Reading a minibinder interface on HmuY

A methionine on a loop, close to a pair of strand tyrosines, marks the site we consider on HmuY, a heme-binding protein from the Bacteroidota/Chlorobiota group. Our binder is a helical miniprotein of 66 residues. Every structure and outcome here is computed, and nothing has been measured.

Target sequence: MAITALTVAALLSSCSKKDDQAAPQKPTIVSTTAVNIDADVANKGSFTLYSLADNKVVPNSDSATSKWDIGFRATTIIVNGGVSGPGSAAAQVVSGVYNDLILAPESGYATDAAATKAITAWYTYNMDTHIISPIAGKFIVLKTASGKYAKLEVTSYYKDAPVPPTATSVSRYYHFRYVLQADGTRNFK

Starting binder: QKKLSPKEKKKLFKKYQKELEEGVKNGDPKLILKAREEYQEKMFDSEMKSVMEDQMSQAATEAQAQ

A model of the two together, with the target as the first chain:
Amino acid sequence: MAITALTVAALLSSCSKKDDQAAPQKPTIVSTTAVNIDADVANKGSFTLYSLADNKVVPNSDSATSKWDIGFRATTIIVNGGVSGPGSAAAQVVSGVYNDLILAPESGYATDAAATKAITAWYTYNMDTHIISPIAGKFIVLKTASGKYAKLEVTSYYKDAPVPPTATSVSRYYHFRYVLQADGTRNFK
Amino acid sequence: QKKLSPKEKKKLFKKYQKELEEGVKNGDPKLILKAREEYQEKMFDSEMKSVMEDQMSQAATEAQAQ
């Protein structure tokens, strides 16, 4: 009886263990919005610091940490890098259709310096009405404080995002959408 | 702390935009810095101050790219 050689079945059972290790993967891409983020409405001179991973404001007591990625004070946007924070964040403003950008650029990022910020020219200012409007077709590509890639588009600067804003609209409330790739790649899909 | 009329604010804003444009045209970041110092004492409206600081930051970058 050829018993012995056919006990290979035990070895085949051992080989199947790797297939059971393919546990469900958590999504690595976050696509969400932030609404009515207070960007120093009280005009105290402080930045509102934001974590993209948590989709939350970070207290200013944590400003000297890598817990935040991007900050807002009136029209000024900072990143957690350079003179603005201890992180390695960097950014650029790009032109195009937000949904069409599926791969973050490899280059063109800057961080914050005293006289020059990485994020500029994202809005227009009407000198007659004093209305601030995000520029259609411009948005931010960001390396987060921890080196992940995000794209972010400011959609309104006014409380409750009126369409259109008026002289009685309350400014310094950010609304934005963003995609964060948490796996460290440049892929937004 | 002087309170400027809307027309006076617009005139002041246009004046400093022209100075920023000259600094960029000449590739002169020192002119941008000088204009910033002049504007900070005259800008009482915190929204206009924020906008002008953003424009000065952009102009300084463009001037240094030369």

Each variant is built on the baseline, the best design so far, and compared with it. Edits always refer to the binder.

1. Problem: Binder K14, in helix 1, rests against the target's loop methionine, M127. If we make K14M, do we lose predicted affinity? Solution: No, we gain it, and K14M enters the baseline. M14 still meets M127, probably suiting that greasy neighbor better than a charged lysine does. Binder V51 also reaches target I132, although binder D54 and S57 give up some contact.

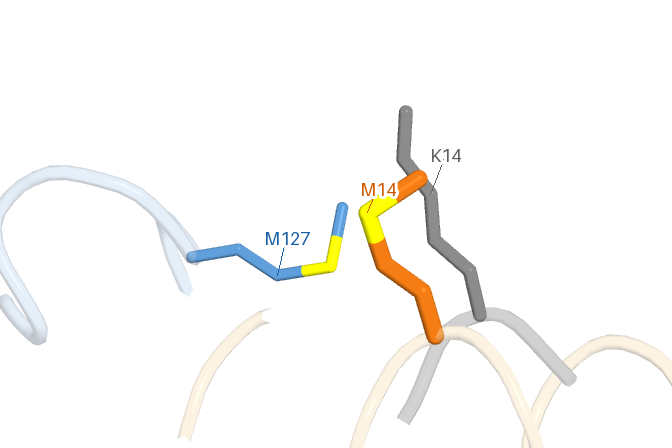
K14M beside target M127, with the old side chain in gray, the new one in orange and the target in blue. In every panel, a dashed line is a polar contact in that particular model; only those that persist from model to model count as bonds in the text.

2. Problem: Binder V51, in helix 3, nestles against target strand residues Y123, Y125 and I132. How does V51A stack up against the baseline on predicted binding? Solution: Far behind it, with no dependable placement on the target. Alanine is probably too small to cover this hydrophobic patch.

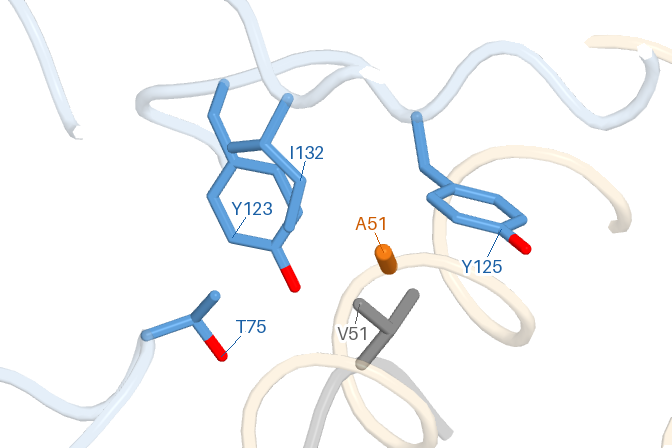
V51A among target T75, Y123, Y125 and I132.

3. Problem: Binder E47, in helix 3, lies against target I132 and Y157, hydrogen bonds to Y157 and S171, and forms a salt bridge with R172. How should E47I rank in predicted binding? Solution: Far below the baseline, and its position is uncertain. Isoleucine offers hydrophobic surface but cannot accept hydrogen bonds or balance the arginine, so the carboxylate appears important.

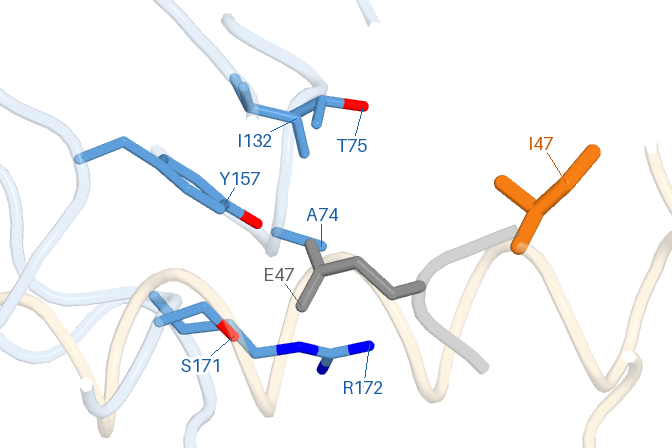
E47I, laid onto the earlier design's pose, near target I132, Y157, S171 and R172.

4. Problem: Binder F13, in helix 1, leans on target Y125 and M127, while Q58, in helix 3, only grazes target T120. What is the expected binding outcome of F13I/Q58R? Solution: Probably much weaker binding, and no clear arrangement emerges. Isoleucine may lack the ring's reach, but we cannot separate that from the effect of the added arginine.

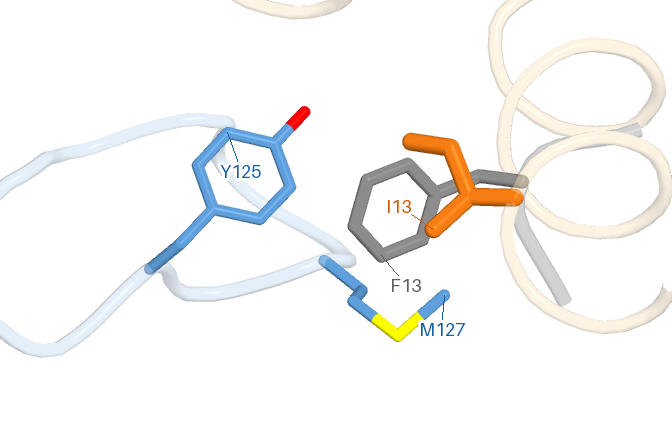
F13I beside target Y125 and M127.

5. Problem: Binder F13 and M14 share target M127, E47 engages the R172 region, and S50 hydrogen bonds to the side chain and backbone of target T75. If we make F13L/M14K/E47F/S50D, do we lose predicted affinity? Solution: Yes, it falls steeply, and the complex cannot be modelled reliably. The variant undoes K14M and again removes the carboxylate at 47. Either could contribute, as could the other edits.

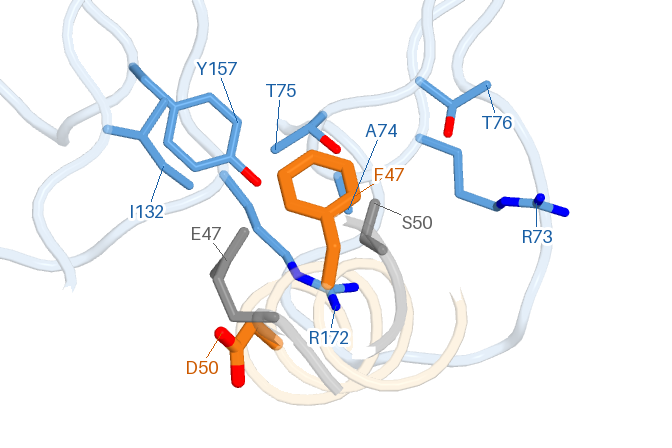
E47F/S50D, laid onto the earlier design's pose, near target T75, T76, Y157 and R172.

6. Problem: Now take binder S50 alone, in helix 3, hydrogen bonded to the target loop at T75. How does S50V stack up on predicted binding? Solution: Far behind the baseline, without a trustworthy binding mode. Valine removes the hydroxyl and adds branched bulk, so it probably both loses bonds and crowds the loop.

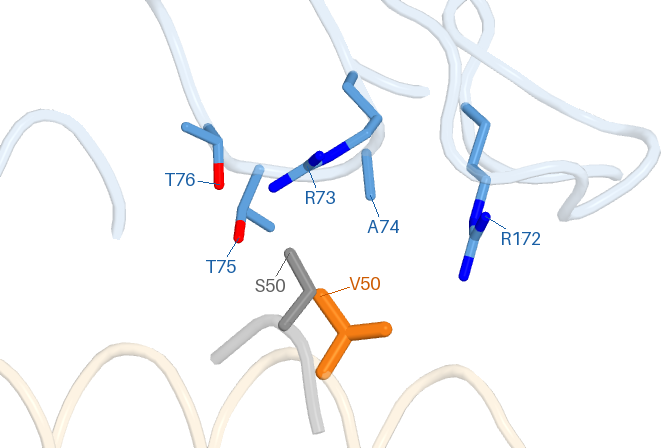
S50V near target R73, A74, T75 and T76.

7. Problem: Binder F13 touches target Y125 and M127, and D54, in helix 3, hydrogen bonds to target T75, T76 and Y123. Where should F13Y/D54T rank in predicted binding? Solution: Far below the baseline, with its placement unresolved. Threonine is unlikely to satisfy this cluster of hydroxyls as a carboxylate does, though the new hydroxyl at 13 may also cost something.

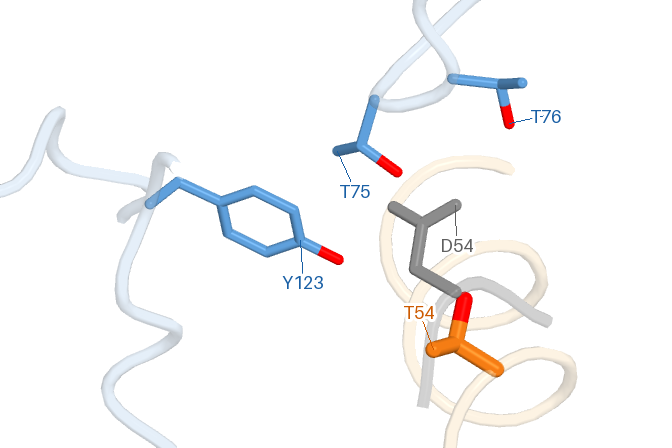
D54T facing target T75, T76 and Y123.

8. Problem: Binder D54 holds that same cluster, and S57, a turn further along, hydrogen bonds to the backbone of target A115. What is the expected binding outcome of D54L/S57V? Solution: Probably a large loss, and no convincing complex is found. Neither new side chain can hydrogen bond, which likely leaves polar target groups unpartnered. We cannot apportion the blame.

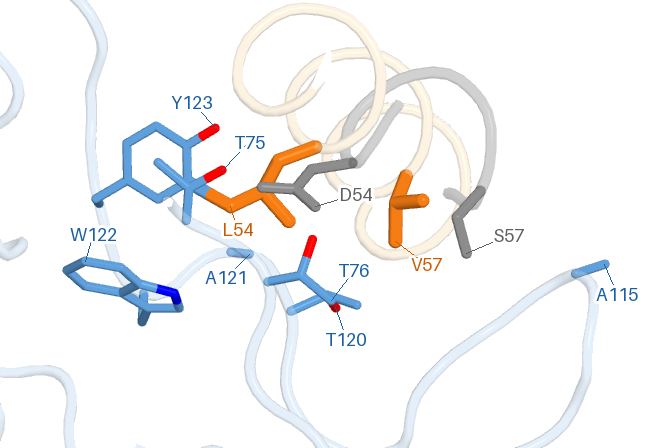
D54L/S57V near target T75, T76, A115 and Y123.

9. Problem: Binder E41, in helix 2, has no lasting contact with the target. If we make E41K, do we lose predicted affinity? Solution: Yes, a great deal, and the binder's position becomes doubtful. The contacts do not explain this. Reversing the charge might disturb the binder's own fold or its overall electrostatics.

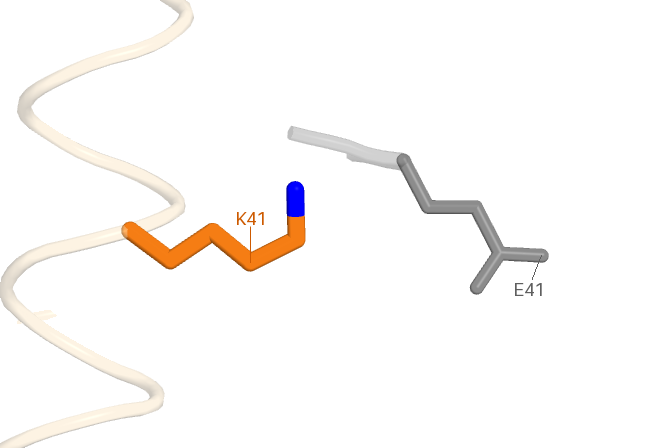
E41K, laid onto the earlier design's pose, with no target residue close enough to draw.

10. Problem: We return to binder D54 and its bonds to target T75, T76 and Y123. How does D54N, nearly identical in shape, stack up on predicted binding? Solution: Far behind the baseline, with no reliable fit. Asparagine drops the charge and turns an accepting oxygen into a donating group. This isolated edit suggests that the hydroxyls need the carboxylate itself, which also fits the threonine and leucine results.

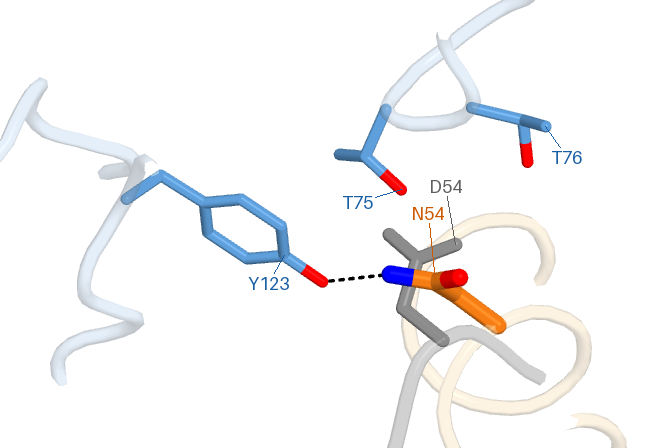
D54N facing target T75, T76 and Y123.

11. Problem: Binder K10, in helix 1, forms a salt bridge with target D128, and S46, in helix 3, hydrogen bonds to target R172. How should K10H/S46E rank in predicted binding? Solution: Below the baseline. H10 trades the salt bridge for a hydrogen bond to the M127 backbone, and E46 hardly reaches R172 despite its complementary charge. Binder S50 adds a bond to target T76, apparently too little to compensate. Either edit could be responsible.

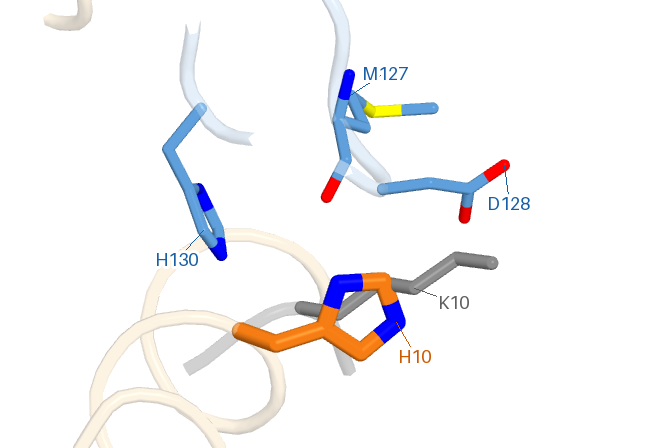
K10H near target M127, D128 and H130.

12. Problem: Binder V51 still covers target Y123, Y125 and I132. What is the expected binding outcome of V51E? Solution: Probably far weaker binding, with no well-defined complex. Burying a charge against this patch is likely costly. Together with V51A, this suggests a need for nonpolar bulk.

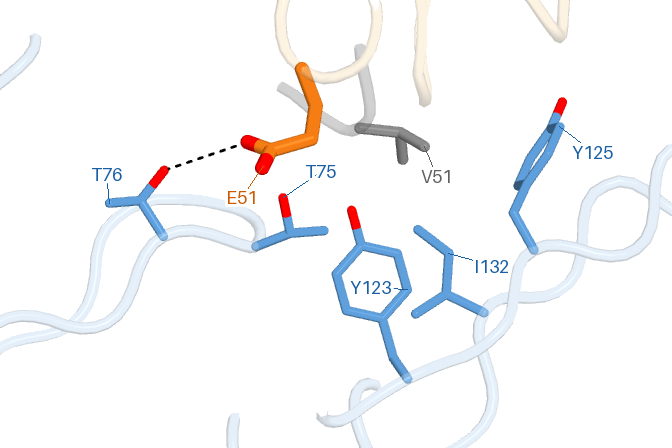
V51E among target Y123, Y125 and I132.

13. Problem: Binder F13 contacts target Y125 and M127, while A60, in helix 3, has no regular partner. If we make F13M/A60V, do we lose predicted affinity? Solution: No, we gain a great deal, and both edits join the baseline. M13 keeps Y125, binder Q17 takes up M127, and V60 reaches target T116. Binder S46 and S50 add bonds to target N43 and T76, respectively, while V51 slips off Y123 and I132 and S57 releases A115. Valine plausibly extends the interface by meeting the threonine's methyl group, but neither edit is tested alone.

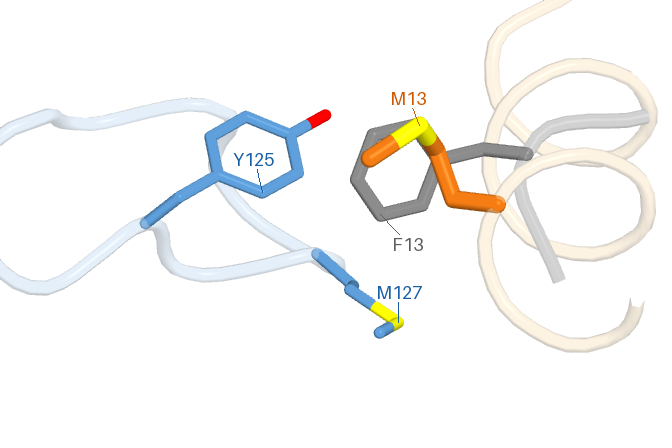
F13M beside target Y125 and M127.

14. Problem: Binder M13 touches target Y125, and M56, in helix 3, sits against target A115. Binder R36, in helix 2, and F44, in a loop, make no persistent target contact. How does M13F/R36Y/F44D/M56K stack up on predicted binding? Solution: Ahead of the baseline, which it replaces. F13 again spans Y125 and M127, K56 hydrogen bonds to the A115 backbone, and Y36 and D44 stay off the target. Binder E53 gains a salt bridge with target R73, V51 recovers Y123, and S50 adds a backbone bond to T75. Binder K9, Q17 and S46 lose target H130, M127 and N43, respectively. The new polar links may help, though credit belongs to the set.

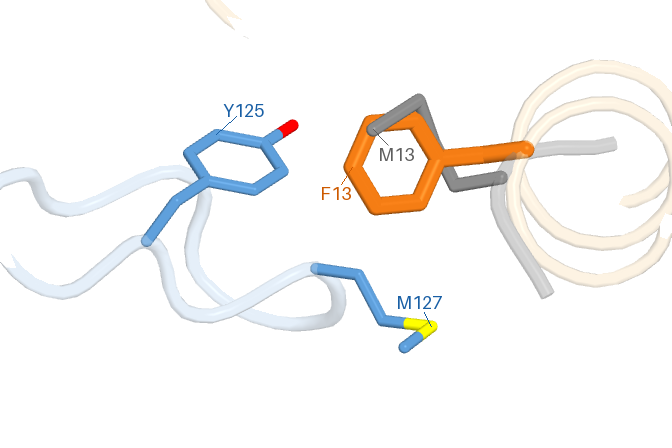
M13F beside target Y125 and M127.

15. Problem: Binder K10 contacts target M127 and D128, F13 covers Y125 and M127, E53 pairs with R73, and K56 bonds to the A115 backbone. How should K10F/F13I/E53L/K56M rank in predicted binding? Solution: Far below the baseline. None of the new residues holds a steady contact, and binder M14 and S46 lose target M127 and R172. Binder Y36 and S57 now meet target A115, and D45 meets N43, suggesting a shifted binder. Removing charged anchors together with the ring probably undoes the fit.

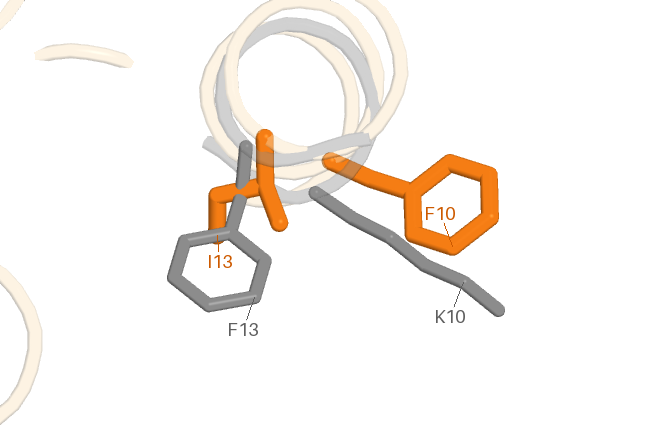
K10F/F13I, with the old binder laid onto the new pose and no target residue close enough to draw.

The best design overall is variant 14, carrying K14M/R36Y/F44D/M56K/A60V. It is predicted to bind far better than the start, and its interface is modelled with confidence.

Final binder: QKKLSPKEKKKLFMKYQKELEEGVKNGDPKLILKAYEEYQEKMDDSEMKSVMEDQKSQAVTEAQAQ

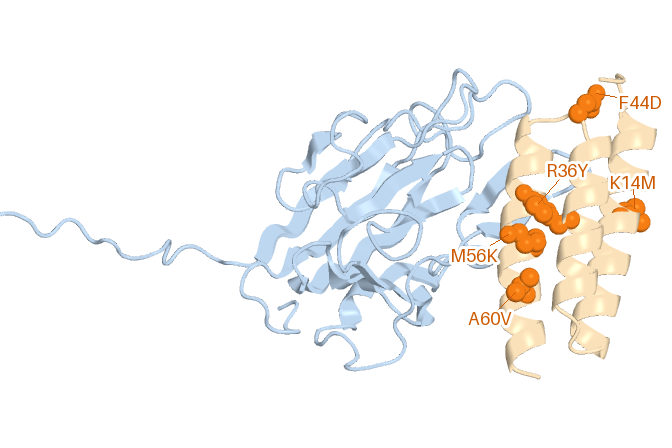
The final complex, with the target in pale blue, the binder in pale orange and side chains that differ from the start as orange spheres.

What, then, does this target want? The predictions favor a precise core on binder helix 3: a carboxylate at 47 for target Y157, S171 and R172, a small hydroxyl at 50 for T75, valine's nonpolar bulk at 51 for Y123 and Y125, and aspartate at 54 for T75, T76 and Y123. On helix 1, they favor methionine at 14 against target M127 and, less firmly, phenylalanine or methionine at 13 against Y125 and lysine at 10 opposite D128. Binder S46, E53, K56, S57, Q58 and V60 supply supporting contacts whose separate value is untested.

The predictions argue against making the polar anchors hydrophobic, neutralizing binder D54, and shrinking or charging V51. They also favor keeping binder E41, a reminder that a residue away from the interface is not necessarily free to change.